Engineer: What is the target, and where is the site?

Analyst: It's a MaoC-like domain-containing protein from Chloroflexota. The site spans an exposed strand edge, neighbouring helices and several loops. Every structure and binding effect here comes from computation rather than measurement.

Engineer: The target sequence is MAEINVNDKLPTVTKHITQEKIELFEDCGILDRQNIHNNPDIARERLKFDFPIASGRMSVTYASEIIRQFVGADAFSHSGTVNLKFLKPVIQGDTVNVSGSVSSTENVTGGTLVTMNIECENQNGEKTAIGQGTAVIK

The starting minibinder is DFDDLDFKKTPVINVDDDDDDDYGGPYQLRFPANSKTGKALQLAMEYGVLDDVISEKTEEKLKKKIKKIFEEN

A model of the two together, with the target as the first chain:
Amino acid sequence: MAEINVNDKLPTVTKHITQEKIELFEDCGILDRQNIHNNPDIARERLKFDFPIASGRMSVTYASEIIRQFVGADAFSHSGTVNLKFLKPVIQGDTVNVSGSVSSTENVTGGTLVTMNIECENQNGEKTAIGQGTAVIK
Amino acid sequence: DFDDLDFKKTPVINVDDDDDDDYGGPYQLRFPANSKTGKALQLAMEYGVLDDVISEKTEEKLKKKIKKIFEEN
Repeated sequence: MAEINVNDKLPTVTKHITQEKIELFEDCGILDRQNIHNNPDIARERLKFDFPIASGRMSVTYASEIIRQFVGADAFSHSGTVNLKFLKPVIQGDTVNVSGSVSSTENVTGGTLVTMNIECENQNGEKTAIGQGTAVIK
Repeated sequence: DFDDLDFKKTPVINVDDDDDDDYGGPYQLRFPANSKTGKALQLAMEYGVLDDVISEKTEEKLKKKIKKIFEEN
């Protein structure tokens, strides 16, 4: 693993959201019930969208992706956390740009605790989610 | 860099809880990577679900593995 410093940039990813991806993610059974992400009638009744919207868990997974690329999958899987605040819905046709930077490092039992700022933006430059991820690296 | 939206007043939803289907405003999802949902999300990512369409056979394998994760003690 490379040396990690405050303000280091994480790799970025860009995700193009389609209704098919939204449905496929929900079909995996992580949320094992009918909801606003897999049922258009529920989305319409609760949110007045004519179609299901993307789960925030998709964006959590995108954040996990760039963190894993940066610190390594093993470090993240054993010790990592993600905490995202969701500001705007993500819908079919959107592009989600996911980026991050190191906000702090701290010596802890087992290695170095890395805290990373995370940001998701849509194609209009609007933030859909913001928050932080963590991992302990050796 | 990051907007300082008031995290103190924003509801926090744990990823193993199923409460995020009522999108009435800002909310937070918090997950440890080694939680059941965290493991399932990382597995879905590794299978390419979030990047492209996968075959029905691959999807069925993923579903079985995810089901096993939630059945573990």

Is binding better after D20Y+F31K+Q42M, or not?

Analyst: It's predicted to be far worse. Binder residue 20 loses its salt bridge to target Arg57, and Met42 loses glutamine's hydrogen bonds to target Arg68 and Ser77. Lys31 leaves the target's hydrophobic Val60 and Val82, which probably suit a charge poorly. The binder shifts, and its strand pairs differently.

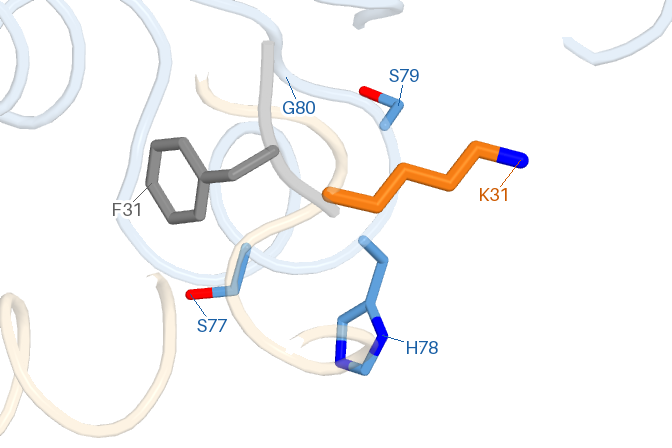
F31K near target His78, Ser79 and Gly80, with the old binder overlaid on the new pose, the old side chain gray, the new orange and target residues blue. Each close-up shows one of several predicted models, with close polar atoms joined by dashes; the text follows the consensus of the predictions, so the two can differ.

Engineer: Does N14Q+L41S+F70L weaken or strengthen binding?

Analyst: Neither; the prediction is steady. Ser41 gives up most of leucine's packing against target Phe25, Ile30, Arg57 and Thr61, while Leu70 still meets target Ile30. Binder residue 14 was already marginal. New contacts elsewhere may compensate.

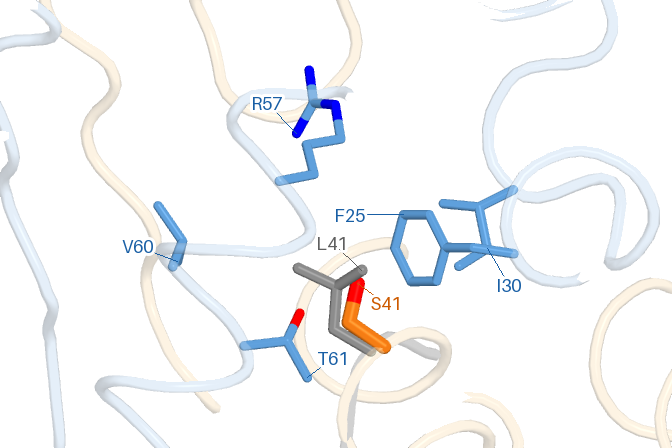
L41S beside target Phe25, Ile30, Arg57 and Thr61.

Engineer: After Q28Y+L29W+A33L, does binding go down?

Analyst: Yes, sharply, in the prediction. Binder Leu29 nestles among target Gly56, Arg57, Val60 and Phe86; tryptophan, perhaps too bulky, packs only against Phe86. Tyr28 loses a hydrogen bond to target Asn83, and Leu33 loses contact with target Ser77.

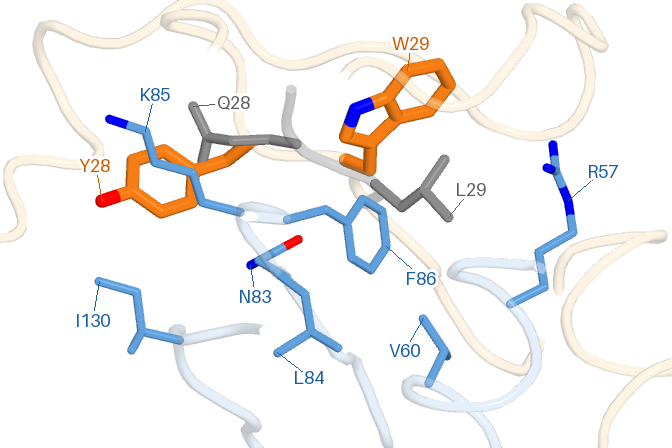
L29W and Q28Y near target Val60, Asn83, Lys85 and Phe86.

Engineer: Would I regret ordering D18E+F31M+P32K?

Analyst: No, predicted binding improves, and this becomes the working design. Met31 keeps the contacts with target Val60 and Val82 and adds Phe76, perhaps because a flexible hydrophobic chain fits better. Glu18 trades a salt bridge with target Arg33 for a backbone hydrogen bond, and Lys32 only grazes the target. No single mutation can be credited.

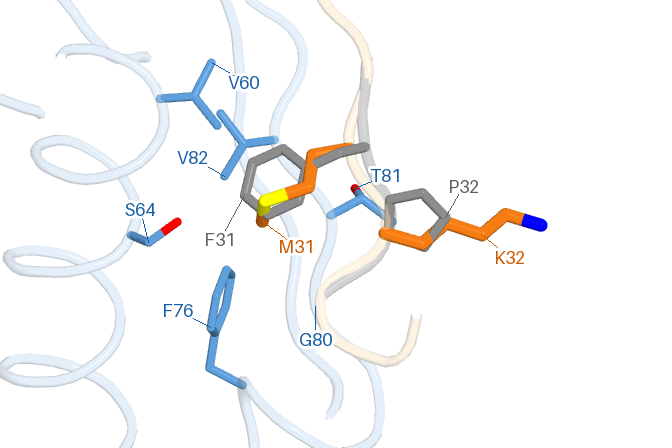
F31M and P32K near target Val60, Phe76, Thr81 and Val82.

Engineer: Is Q28Y+D51W+K63Y an improvement over the working design?

Analyst: No, it's a predicted step backward. Trp51 forfeits aspartate's salt bridge to target Lys15 and finds no lasting partner. Tyr28 again drops the bond to target Asn83, while Tyr63 keeps lysine's contacts.

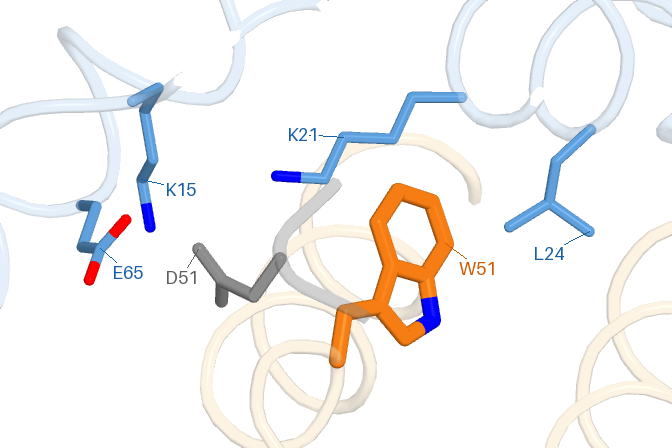
D51W near target Lys15, Lys21 and Glu65.

Engineer: Is binding better after L5F+Q42R+D51E?

Analyst: No, it's computed to be worse. Glu51 preserves the bridge to target Lys15, and Phe5 adds contact with target Lys85. The likelier problem is Arg42, which replaces two hydrogen bonds with a positive charge beside target Arg68.

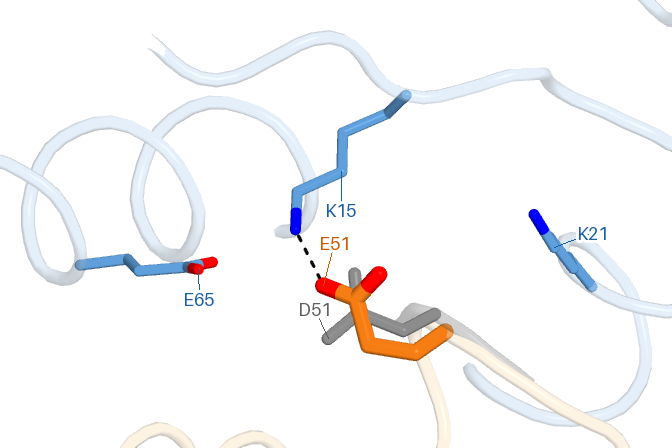
D51E near target Lys15, Lys21 and Glu65.

Engineer: Does D17S+R30L+E59F weaken or strengthen binding?

Analyst: It's predicted to strengthen it, so all three join the working design. Binder Glu59 sat near target Asp27, like charge against like; phenylalanine removes that charge and covers target Leu24, Asp27 and Cys28. Leu30 settles against target Asn83, which arginine only brushed, and Ser17 keeps the backbone bond to target Arg57. Relieved repulsion and better packing plausibly both help.

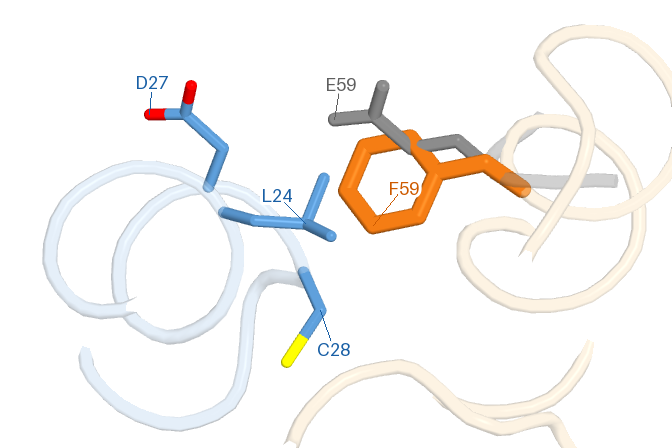
E59F beside target Leu24, Asp27 and Cys28.

Engineer: After F7A+L29A+K32R, does binding drop?

Analyst: Yes, the predicted binding drops. Ala29 retains its backbone pairing with target Leu84 but no longer reaches Gly56, Arg57 or Val60. Binder positions 7 and 32 make little contact either way, so an underfilled pocket is the likely cause.

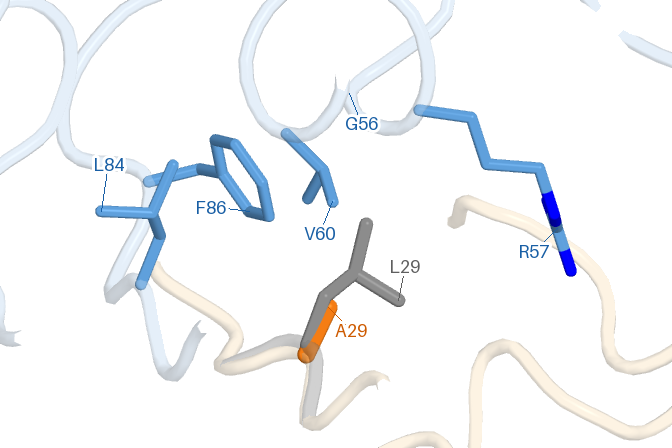
L29A among target Gly56, Arg57, Val60 and Phe86.

Engineer: Would I regret D20Q+D21H+F70Y?

Analyst: Probably; modelled binding gets worse. In the working design, binder Asp20 forms a salt bridge with target Arg46, while Asp21 bridges to target Arg57 and hydrogen-bonds to His37, Ser55 and the Gly56 backbone. The replacements lose all of this, suggesting that this basic patch wants acids. Tyr70 still contacts target Ile30.

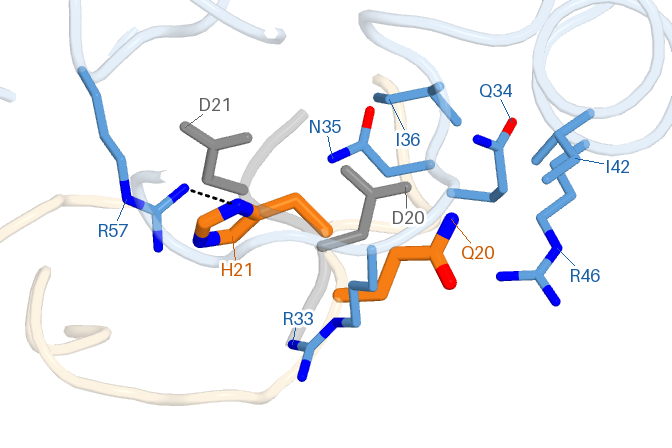
D21H and D20Q near target Arg33, Ile36, Arg46 and Arg57.

Engineer: Does S17D+M31L+A40S improve on the working design?

Analyst: No, it's predicted to fall behind. Leu31 packs against target Val60 but not Phe76 or Val82, so the shorter, branched chain seems to fill this spot less well. Asp17 and Ser40 keep their predecessors' contacts.

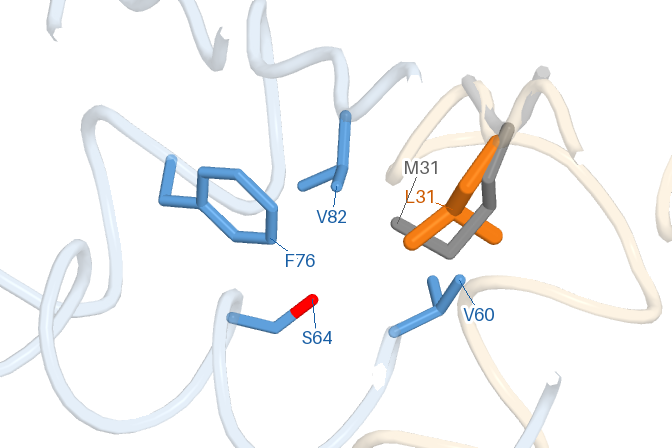
M31L beside target Val60, Phe76 and Val82.

Engineer: Is binding better after P26W+L29W+E46W?

Analyst: No, it's far worse in the prediction. Trp46 loses glutamate's salt bridge to target Arg68, and Trp26 has no stable contact. Trp29 keeps most of leucine's neighbours this time, missing only target Gly56, so the contacts alone don't establish a poor fit.

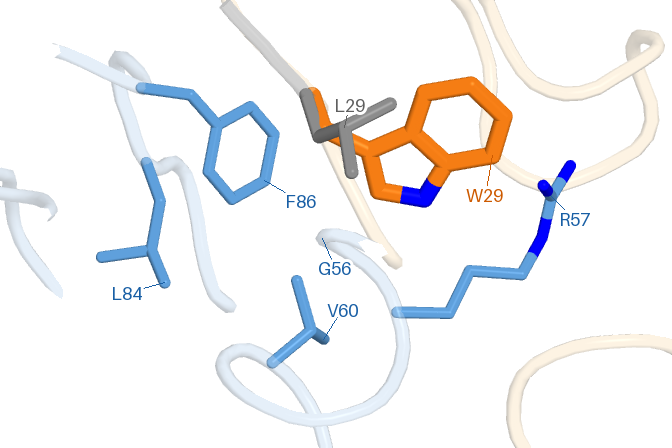
L29W among target Gly56, Arg57, Val60 and Phe86.

Engineer: Does D22L+Q28G+D51T weaken or strengthen binding?

Analyst: It's predicted to weaken it greatly. Gly28 loses the hydrogen bond to target Asn83 and most packing along that strand, and glycine's flexibility may loosen the binder's own strand. Thr51 gives up the bridge to target Lys15. Binder residue 22 had little contact to lose.

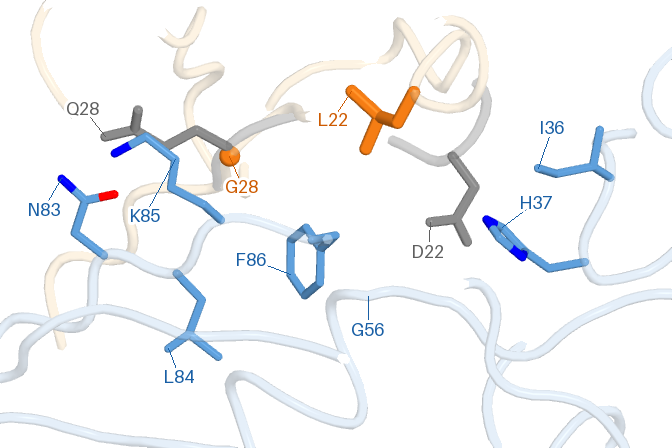
Q28G and D22L near target Ile36, Asn83, Leu84 and Lys85.

Engineer: After E18D+E60K+F70L, does binding go down?

Analyst: No, the prediction stays level. Asp18 trades its backbone bond to target Arg33 for packing and sits near target Asp32's like charge. Binder residue 60 stays off the interface, and Leu70 only skims target Ile30. These positions appear tolerant.

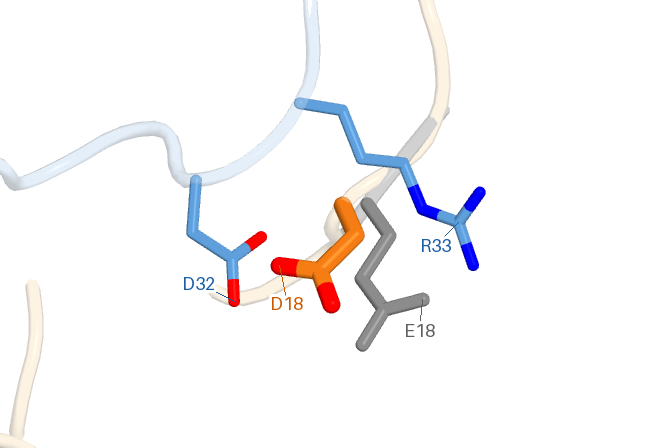
E18D beside target Asp32 and Arg33.

Engineer: Would I regret Y27L+L29V+L50A?

Analyst: Probably; binding is expected to worsen. Leu27 loses tyrosine's packing and backbone pairing with target Phe86. Val29 falls short of target Gly56, Arg57 and Val60, and Ala50 lets go of target Phe25 and Thr61. All three side chains shrink, and each may contribute.

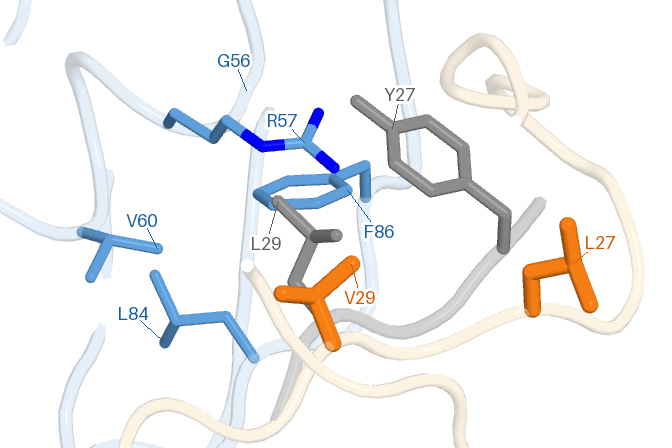
L29V and Y27L near target Arg57, Val60 and Phe86.

Engineer: Is E46D+L50Y+F70I an improvement?

Analyst: No, it's a large predicted step backward, which the contacts don't fully explain. Asp46 keeps the bridge to target Arg68, and Tyr50 retains leucine's neighbours, though it may crowd them. Ile70 slips off target Ile30, and binder Gln42 loses its bond to target Arg68.

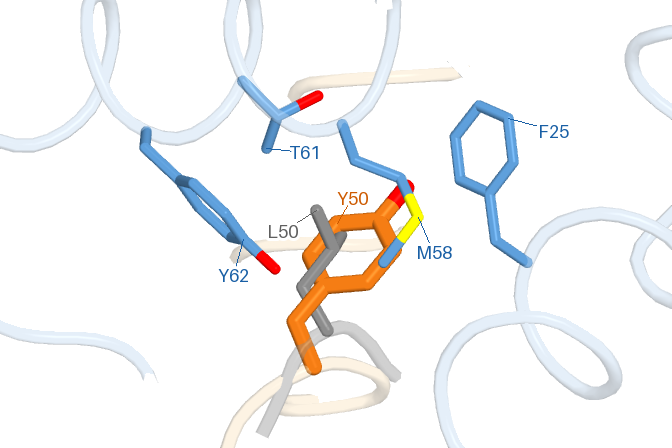
L50Y among target Phe25, Met58, Thr61 and Tyr62.

Engineer: Is binding better after E18D+D22E+Q42M?

Analyst: No, it's modelled as worse, even though Asp18 gains a salt bridge to target Arg33. Glu22 remains peripheral. Met42 is the likeliest cause: it packs against target Ser64 and Phe76 but loses glutamine's hydrogen bonds to Arg68 and Ser77.

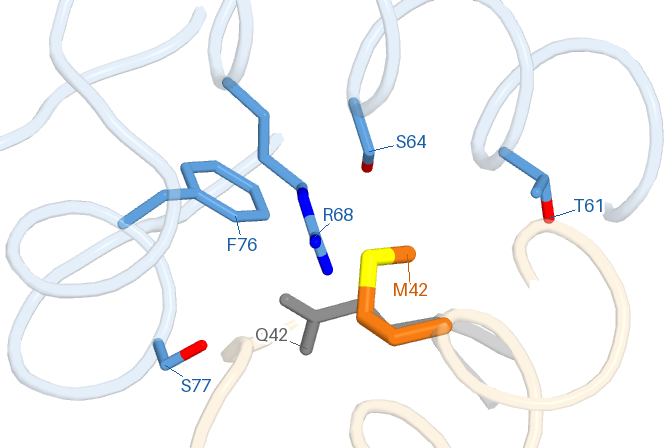
Q42M near target Ser64, Arg68, Phe76 and Ser77.

Engineer: Does V15R+A40S+E46D weaken or strengthen binding?

Analyst: It weakens predicted binding. Arg15 loses valine's backbone bond to target Arg57, possibly through repulsion, and binder Ser17's bond goes too. Ser40 stays on target Ile30. Asp46 still bridges to target Arg68, but binder Gln42 loses both hydrogen bonds, hinting that the shorter acid disturbs this network.

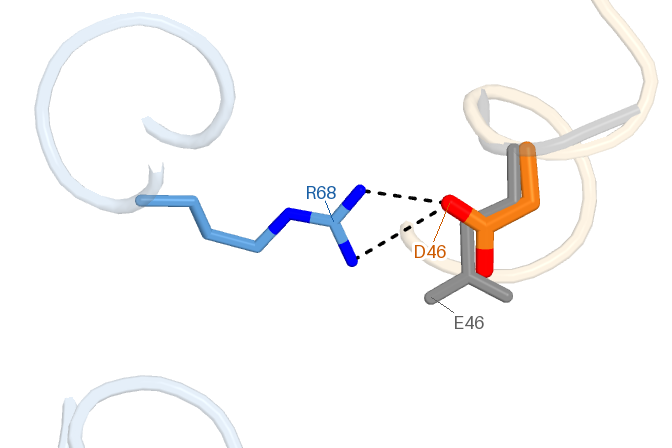
E46D beside target Arg68.

Engineer: After D19L+P26L+F59I, does binding fall?

Analyst: Yes, it's predicted to fall. Ile59 holds target Leu24 but loses Asp27 and Cys28, suggesting that the broad ring matters beyond simply removing a charge. Binder positions 19 and 26 touch the target only lightly, before and after.

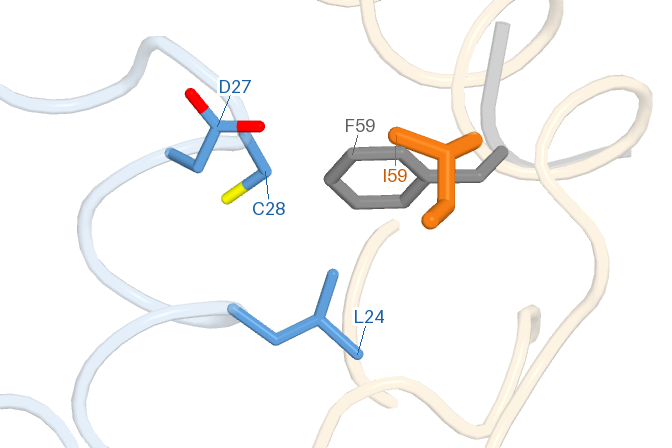
F59I beside target Leu24, Asp27 and Cys28.

Engineer: Which design comes out best?

Analyst: The one carrying D17S+D18E+R30L+F31M+P32K+E59F. It's predicted to bind far better than the start, with a confidently modelled interface. Its sequence is DFDDLDFKKTPVINVDSEDDDDYGGPYQLLMKANSKTGKALQLAMEYGVLDDVISEKTFEKLKKKIKKIFEEN

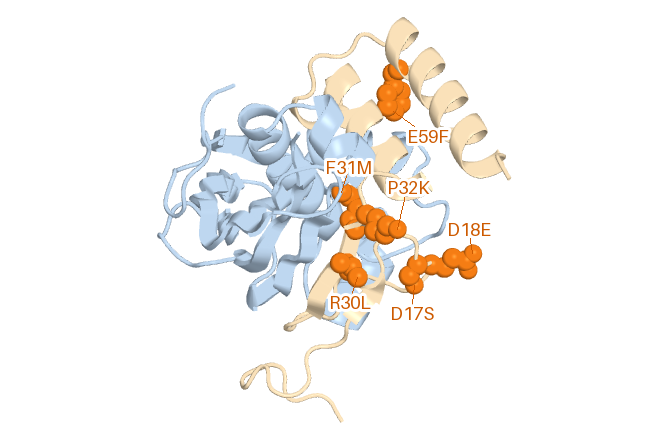
The final complex, with the target pale blue, the binder pale orange and side chains that differ from the start as orange spheres.

Engineer: So what does this target want from a binder?

Analyst: The predictions favor a binder strand paired with the target's edge from Gly80 to Phe86, carrying Tyr27, a hydrogen-bonding Gln28, a medium-sized hydrophobic Leu29 and a flexible Met31. Against the target's helices, they favor binder Leu50 and an aromatic Phe59.

Around that core, they favor acids at binder positions 20, 21, 46 and 51, facing target Arg46, Arg57, Arg68 and Lys15 respectively, with glutamate at 46 and a neutral, polar Gln42 beside it. Binder positions 18 and 60 look more forgiving.

They disfavor resizing binder Leu29, placing positive charge at 31 or near the target's arginines, placing an acid beside target Asp27, and trading polar bonds for hydrophobic bulk. Since the mutations came in groups, each preference remains an inference.